Nanobody mutations against a heavy-metal-associated domain

An aspartate on a helix, with leucines close by, gives this site its character: a negative charge at the edge of a greasy patch. It belongs to the target, a heavy-metal-associated domain-containing protein from Flavobacteriaceae, and the binder is a 125-residue nanobody. However plausible they look, all the structures and binding effects described here come from computation, with nothing measured.

Target sequence: MFVKHKSLTLKYLNSTRTVLLILKDKIMSILTDNVIPGNHGKIFGTNAIEDLDLLEIKSSLLELDGIKDVLLNTDIFPREFTVHTSKMIPISAIENRVKLVGFHAIPKGLFEL

Starting nanobody: QVQLVESGGGSVQAGGSLRLSCAASGKLSSFVMVGWFRQAPGKEREGVAALLPELGSTYYADSVKGRFTVSLDNAKNTVYLQMNSLKPEDTALYYCAAAAGPGGSQLSPESYDYWGQGTQVTVSA

Computed backbone of the complex, before any changes:
């Protein structure tokens, strides 16, 4: 009887831990889809192809408060860029700014530390 | 307030080589584009080669591809144009130019803000 109670308690704790881990992963996924934390890097894909268009995207993004740098990756297709932040920045702020330049950006992956 | 000074022009026989240099009073790597242009008598100024310092990308007019090479030496703050297999139609006044912003295109003179005085290249048959 005591072993049964311990076994059921262990099973409940493992199930609760599994649910909490799943919820944590979902909360982190929502956060990574909406904002970039300060002092982080976030990779974006873009439909911009030409080097001067990518440089214009970079120049425009650097006008946003809280962006430290934008690193362009022209060695792959589709082209990518990485935004490095000094404070929390909504992902939509970056997406909208790239649209104003005349292109699109799509966030990719998890944050770099 | 940025000054560009070309050198290395001269006379050469067809098939020969020359290397042009362009020195700048400002840091060349801080420009979006650095380019070489030429103008023959009675013709409009045309783009020859361009380099984007941040990306290292190079661009060439079709008439010079495979014969000319543009490069940047950051330590000497100098952009070069190596001209090989020269032809009489390469005879022109050659200009160095730089652009501070990404607007326009790499080989369009209208896209460039700063210009040198030019150096003459003459290729005899």
């Amino acid at each position: 009887m005591f072993v049964k109670h311990k076994s059921l308690t262990l099973k409940y704790l493992n199930s609760t831990r599994t649910v909490l881990l799943i919820l944590k992963d979902k909360i982190m996924s929502i956060l990574t889809d909406n904002v970039i934390p300060g002092n982080h890097g976030k990779i974006f894909g873009t439909n911009a192809i030409e080097d001067l268009d990518l440089l214009e995207i970079k120049s425009s993004l650097l006008e946003l408060d809280g962006i430290k740098d934008v690193l362009l990756n022209t060695d792959i297709f589709p082209r990518e860029f990485t935004v490095h932040t000094s404070k929390m920045i909504p992902i939509s702020a970056i997406e909208n700014r790239v649209k104003l330049v005349g292109f699109h950006a799509i966030p990719k992956g998890l944050f770099e530390l | 307030q940025v000054q560009l000074v070309e050198s290395g022009g001269g006379s050469v026989q067809a098939g020969g080589s020359l290397r042009l240099s362009c020195a700048a009073s400002g840091k060349l790597s801080s420009f979006v584009m650095v380019g070489w242009f030429r103008q023959a008598p009675g013709k409009e100024r045309e783009g020859v080669a361009a380099l984007l310092p941040e990306l290292g990308s190079t661009y060439y007019a079709d008439s010079v591809k495979g014969r000319f090479t543009v490069s940047l030496d950051n330590a000497k703050n100098t952009v070069y144009l190596q001209m090989n297999s020269l032809k009489p139609e390469d005879t022109a006044l050659y200009y160095c130019a730089a652009a501070a912003g990404p607007g326009g295109s790499q080989l369009s003179p209208e896209s460039y803000d700063y210009w040198g005085q030019g150096t003459q290249v003459t290729v005899s048959a």

Residues are numbered sequentially along each chain, without an antibody numbering scheme. The target's aspartate is D51, and L52, L55, E56, K58 and S59 are also helical. Its L72 lies in a strand, and its E50, T74 and D75 are in loops. Both chains have an L52 and an L55, so ownership matters.

In the starting model, the nanobody's M33 in CDR1 and Q106 in CDR3 rest on target L52, while its P102 in CDR3 lies against target L55 and E56. From CDR2, the nanobody's L52 and L55 pack around target D51 and L55, its S57 and Y59 hydrogen-bond to D51, and its E54 forms a salt bridge with target K58. Every mutation is in the nanobody, and each mutant is built from the best design so far and compared with it.

What does E54→Y do in CDR2? It is predicted to be deleterious. The glutamate packs against target L55 and K58 and pairs with the lysine's positive charge. Tyrosine keeps the packing, reaches target L72 and hydrogen-bonds to its backbone, but cannot form the salt bridge. The charge pair seems to be worth more than the added contacts, and E54 stays.

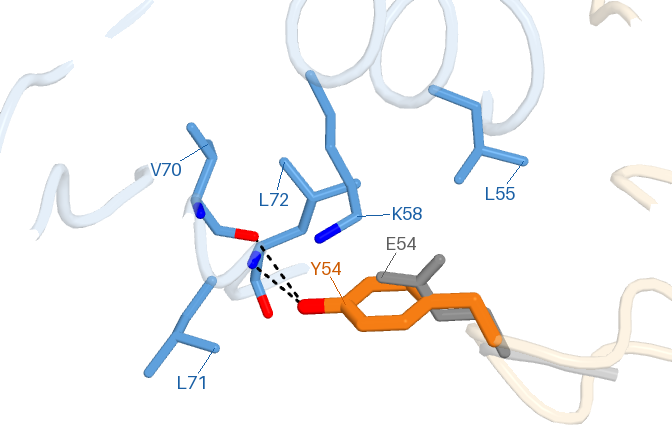
E54→Y near target L55, K58 and L72, with the old side chain in gray, the new one in orange and the target's residues in blue. Here and below, any dashes link polar atoms that lie close in one sampled model; the description keeps to bonds found in a majority of the models.

How does P102→F in CDR3 fare? The mutation is predicted to be beneficial. Proline touches target L55 and E56, and phenylalanine keeps both while extending along the helix to S59. A broad, flat ring probably covers more of the leucine and the neighboring side chains than the compact proline can. This mutant becomes the best design so far.

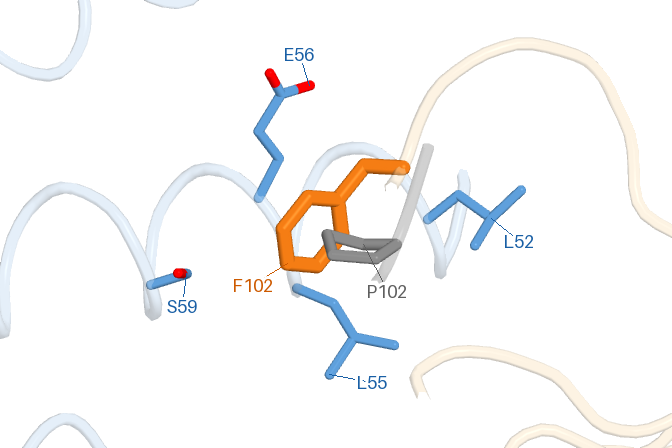
P102→F beside target L52, L55, E56 and S59.

What happens when F102→Y adds a hydroxyl to that ring? The predicted effect is neutral. Tyrosine lies on target L55, E56 and S59 as phenylalanine does, and also hydrogen-bonds to S59. A hydroxyl gives up bonds to water when it meets a partner, which may explain why the new bond brings no clear gain. F102 is retained.

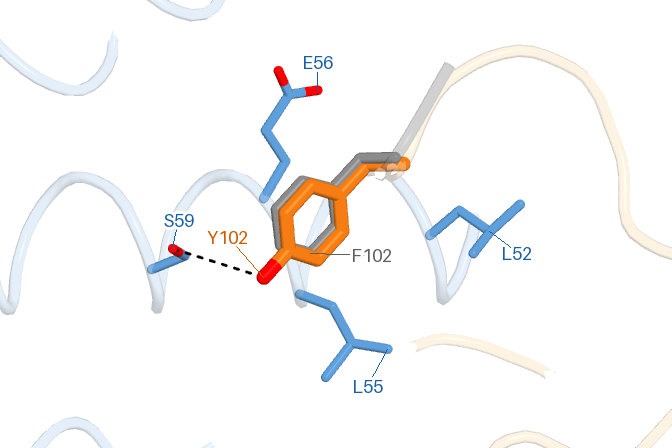
F102→Y with target L52, L55, E56 and S59.

What is the effect of S105→G in CDR3? This mutation is predicted to be neutral. The serine only grazes target L52, and glycine makes no lasting contact with the target. There appears to be little to lose by removing this side chain, and the design keeps S105.

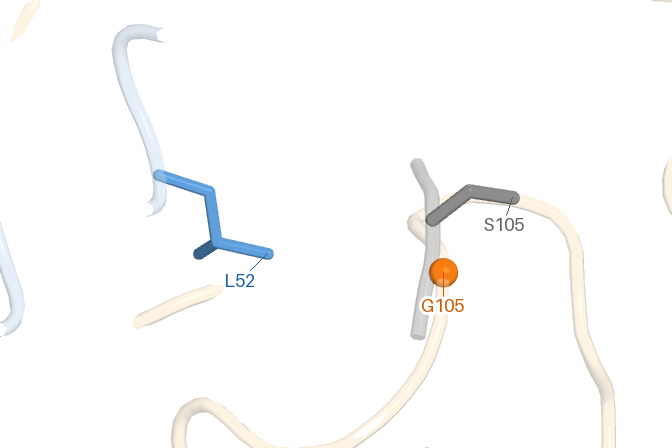
S105→G near target L52.

How does F102→L compare with the best design so far? It is predicted to be strongly deleterious. Leucine still meets target L55 and E56 but falls short of S59. Since both side chains are hydrophobic, the difference probably lies in the reach and flat shape of the ring. Phenylalanine stays.

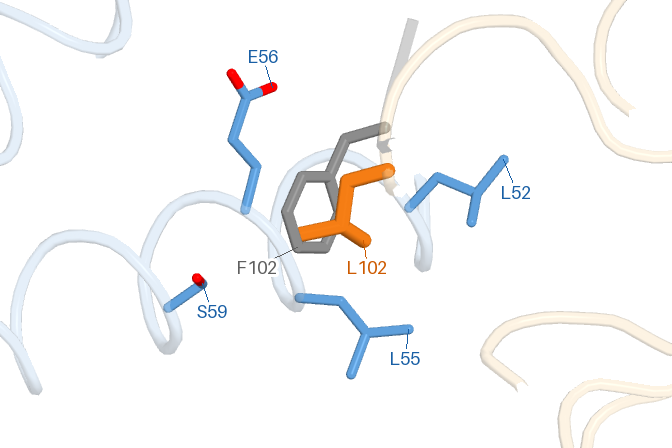
F102→L alongside target L52, L55, E56 and S59.

What follows from Q106→E in CDR3? The prediction is a neutral outcome. Glutamine and glutamate are nearly the same shape, and each packs against target L52. The new negative charge finds no partner, yet it seems to be tolerated despite the acidic residues nearby on the target. The mutation is not carried forward.

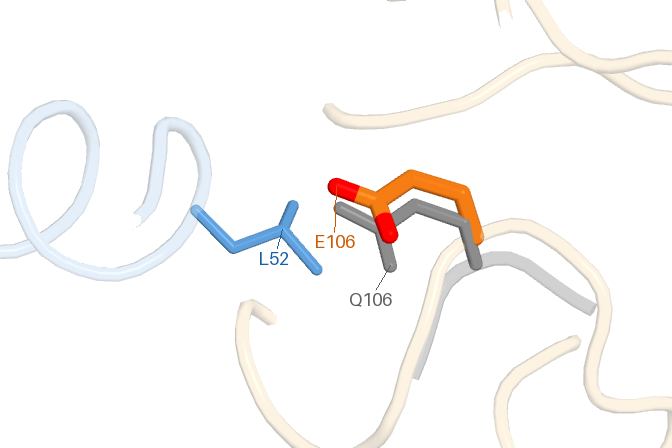
Q106→E next to target L52.

What do S57→K in CDR2 and Q106→Y in CDR3 do together? The pair is predicted to be beneficial. At position 57, the serine's hydrogen bond to target D51 gives way to a salt bridge, and the longer lysine also hydrogen-bonds to target T74. At position 106, tyrosine keeps the packing on target L52 and adds hydrogen bonds to E50 and to the backbone of D51 and L52.

Both changes suit this acidic end of the site, one supplying an opposite charge and the other combining a packing surface with hydrogen bonding. Because they arrive together, neither can be given the credit alone. The best design so far now carries K57, F102 and Y106.

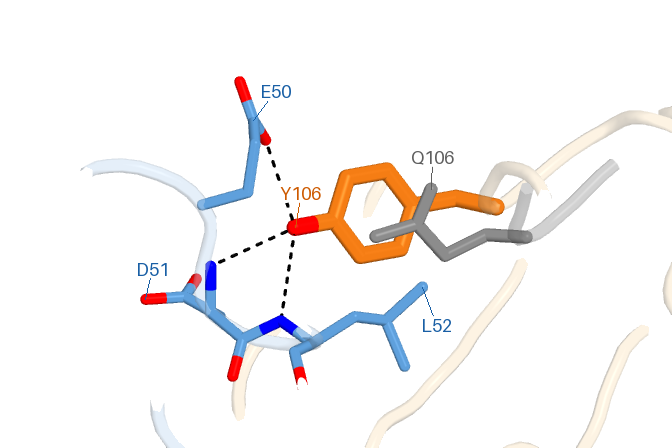
Q106→Y among target E50, D51 and L52.

What happens with Y106→G? It is predicted to be highly deleterious. Glycine has no steady hold on the target, so the tyrosine's packing and hydrogen bonds around target E50, D51 and L52 all disappear. Elsewhere, the nanobody's K57 gains packing on target D51, while its L52 loses touch with target L55. The result suggests that the tyrosine matters a good deal, although glycine may also loosen the loop, and it does not reveal what K57 contributes. Y106 is kept.

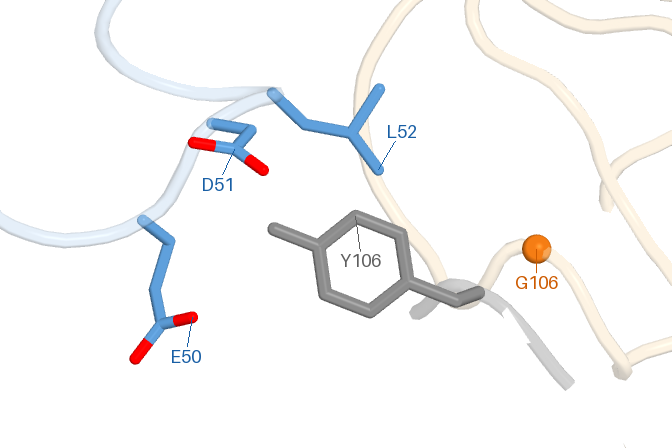
Y106→G with target E50, D51 and L52.

How does the nanobody respond to L55→Y in CDR2? A strongly deleterious effect is predicted. The nanobody's leucine fits against target D51, L55 and T74, whereas the tyrosine mutant cannot be placed on the target with confidence. The larger ring may be too bulky for that space, but there are no reliable new contacts to confirm it. The leucine remains.

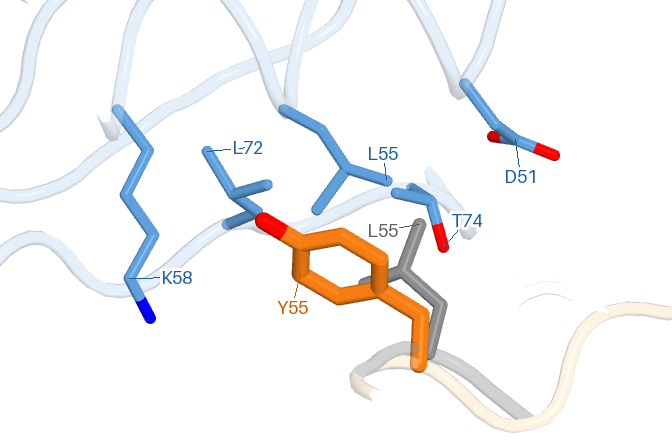
The nanobody's L55→Y mutant laid onto the earlier design's pose, with target D51, L55, K58, L72 and T74.

What comes of combining V32→Y in CDR1 with S105→P in CDR3? Together they are predicted to be severely deleterious. Beforehand, the valine just brushes target L52 and L55, and the serine brushes L52. Afterward, the model finds no dependable binding arrangement. Tyrosine could crowd the interface and proline could distort CDR3, but the contacts do not settle the cause. Neither mutation is adopted.

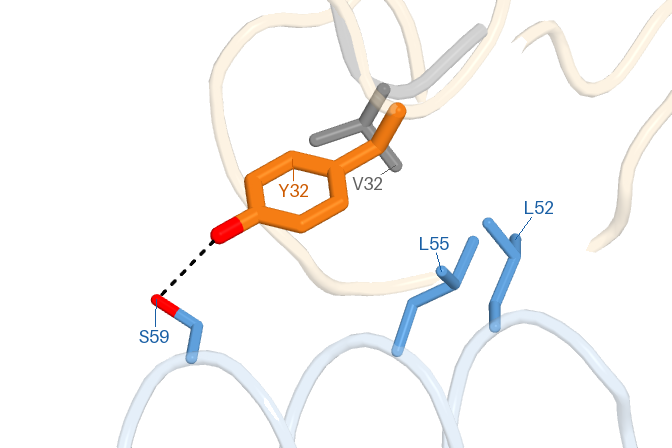
V32→Y near target L52, L55 and S59.

What about M33→A in CDR1 together with Y106→H? This mutant is predicted to be strongly deleterious. Methionine and tyrosine both pack on target L52, and the tyrosine also supplies its hydrogen bonds there. With the smaller alanine and histidine, the nanobody's position on the target becomes uncertain. Shrinking both residues may leave that leucine poorly covered, though their separate effects are unknown. M33 and Y106 stay.

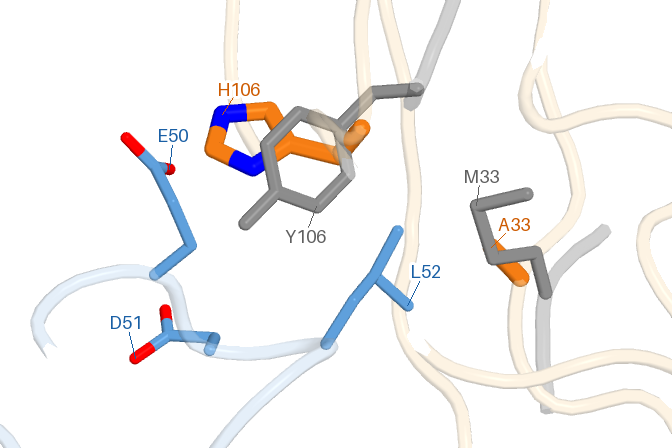
Y106→H and M33→A around target E50, D51 and L52.

How do K57→R and F102→M fare as a pair? They are predicted to be highly deleterious. Arginine keeps the lysine's salt bridge to target D51 and hydrogen bond to T74, and adds packing on D51, a salt bridge to D75 and a hydrogen bond to the T74 backbone. Methionine touches target L55, E56 and S59 just as phenylalanine does, and the nanobody's L55 gains contact with target L72.

These contacts do not explain the result. A flexible methionine may fit less snugly than a ring, or arginine may be harder to accommodate, but neither is tested alone. The design keeps K57 and F102.

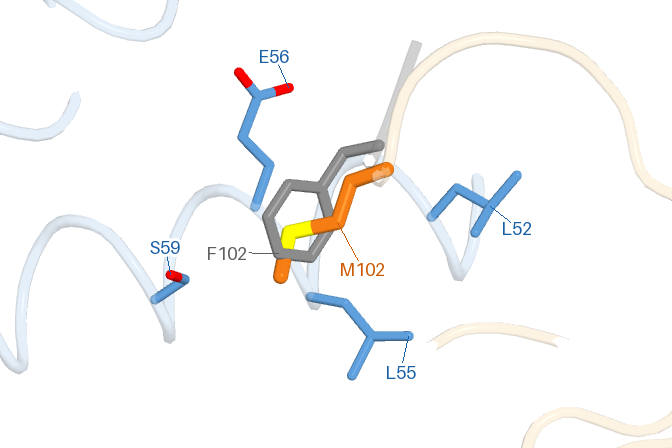
F102→M against target L52, L55, E56 and S59.

What does a positive charge do at position 102, in F102→K? The mutation is predicted to be deleterious. Lysine stays against target E56 and forms a salt bridge with target E63, but gives up the ring's packing on L55 and S59. The nanobody's L52 also loses contact with target L55. The new charge pair apparently cannot make up for uncovering the hydrophobic patch, so F102 stays.

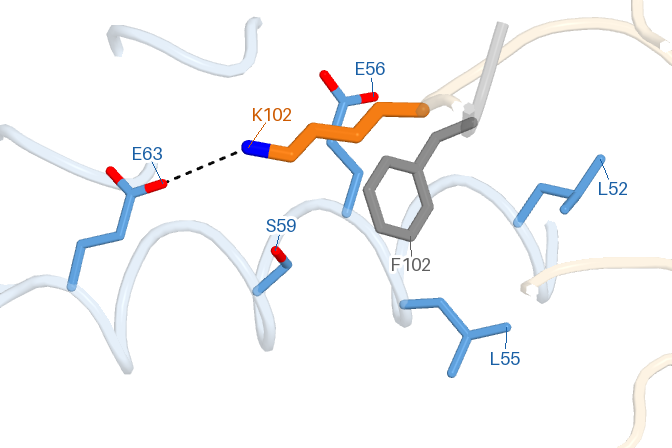
F102→K with target L52, L55, E56, S59 and E63.

What does S105→G do now that K57 and Y106 are present? Once again it is predicted to be neutral. The serine's faint contact with target L52 vanishes, and the nanobody's L52 no longer packs on target L55. Since that second loss can occur in a neutral mutant, it is a weak explanation for the deleterious results in which it also appears. S105 is left in place.

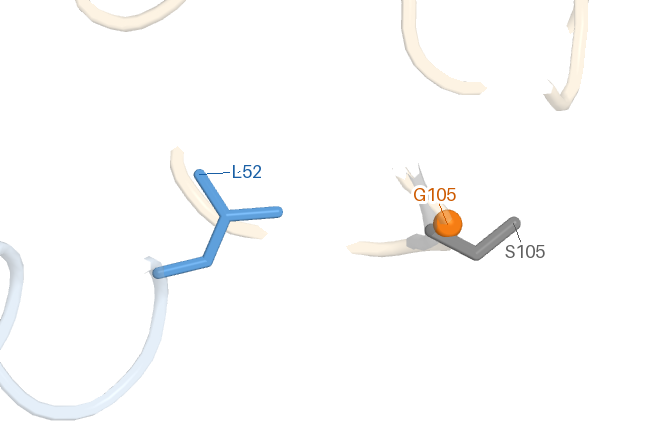
S105→G beside target L52.

What is the result of E54→I combined with F102→Q? The combination is predicted to be strongly deleterious. Isoleucine preserves the packing on target L55 but loses the salt bridge to K58. Glutamine touches only target E56, leaving the ring's contacts with L55 and S59 unfilled. The nanobody's K57 gains packing on target D51, and its Y106 loses the hydrogen bond to the backbone of target L52. Each mutation removes a feature that seems useful in other mutants, but their shares of the loss cannot be separated. Both are discarded.

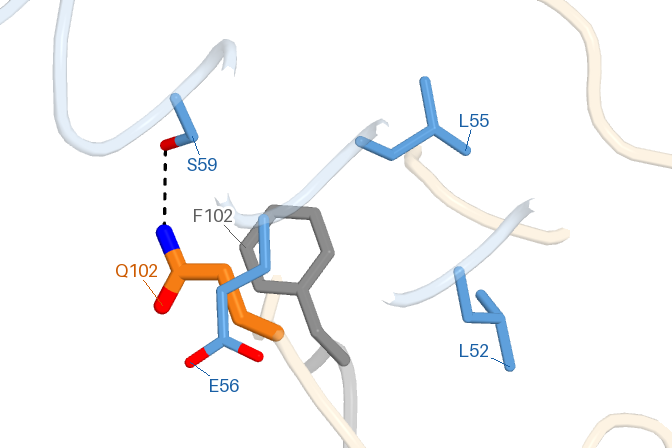
F102→Q near target L52, L55, E56 and S59.

How does F102→L fare with K57 and Y106 in place? It is predicted to be deleterious, though less severely than before. Leucine now touches only target L55, missing both E56 and S59. The nanobody's Y59 gains packing on target D51, while its L52 loses contact with target L55. In both backgrounds, leucine seems to cover too little of the helix, and phenylalanine is retained.

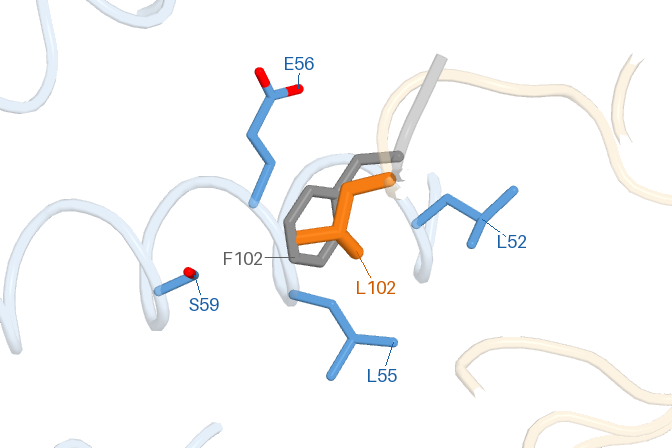
F102→L with target L52, L55, E56 and S59.

The best design overall carries S57→K, P102→F and Q106→Y. It is predicted to bind better than the starting nanobody, and its modelled interface is moderately confident.

Final nanobody: QVQLVESGGGSVQAGGSLRLSCAASGKLSSFVMVGWFRQAPGKEREGVAALLPELGKTYYADSVKGRFTVSLDNAKNTVYLQMNSLKPEDTALYYCAAAAGFGGSYLSPESYDYWGQGTQVTVSA

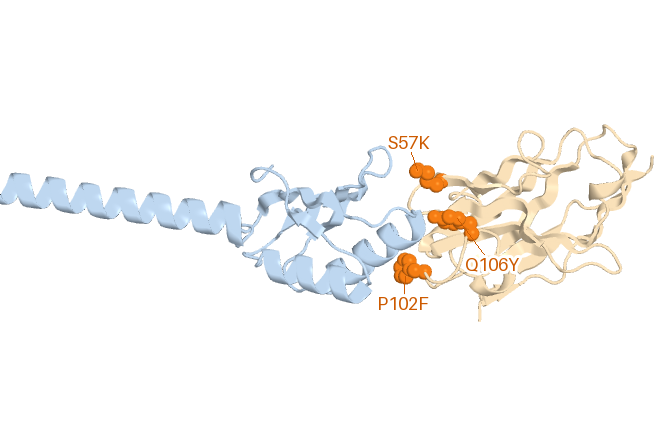
The whole final complex, with the target in pale blue, the nanobody in pale orange and the side chains that differ from the start as orange spheres.

Against this target, the predictions favor covering the helical leucines while pairing the charges around them. The clearest preference is for an aromatic ring at nanobody position 102, lying across target L55, E56 and S59, where phenylalanine and tyrosine do about equally well. They also favor tyrosine at 106, which packs on target L52 and hydrogen-bonds around E50 and D51, and glutamate at 54 opposite target K58. Lysine at 57 complements target D51 and T74, although its benefit is seen only together with Y106. The nanobody's L55 is best left as leucine, and its M33, L52 and Y59 complete the modelled interface without having been changed individually.

The predictions argue against leucine or lysine at 102, tyrosine at 54 or 55, and glycine at 106. Glycine at 105 is tolerated but offers nothing. An added hydrogen bond or salt bridge is no guarantee of a predicted gain, especially when it costs the ring's packing on the helix or the existing charge pair with target K58.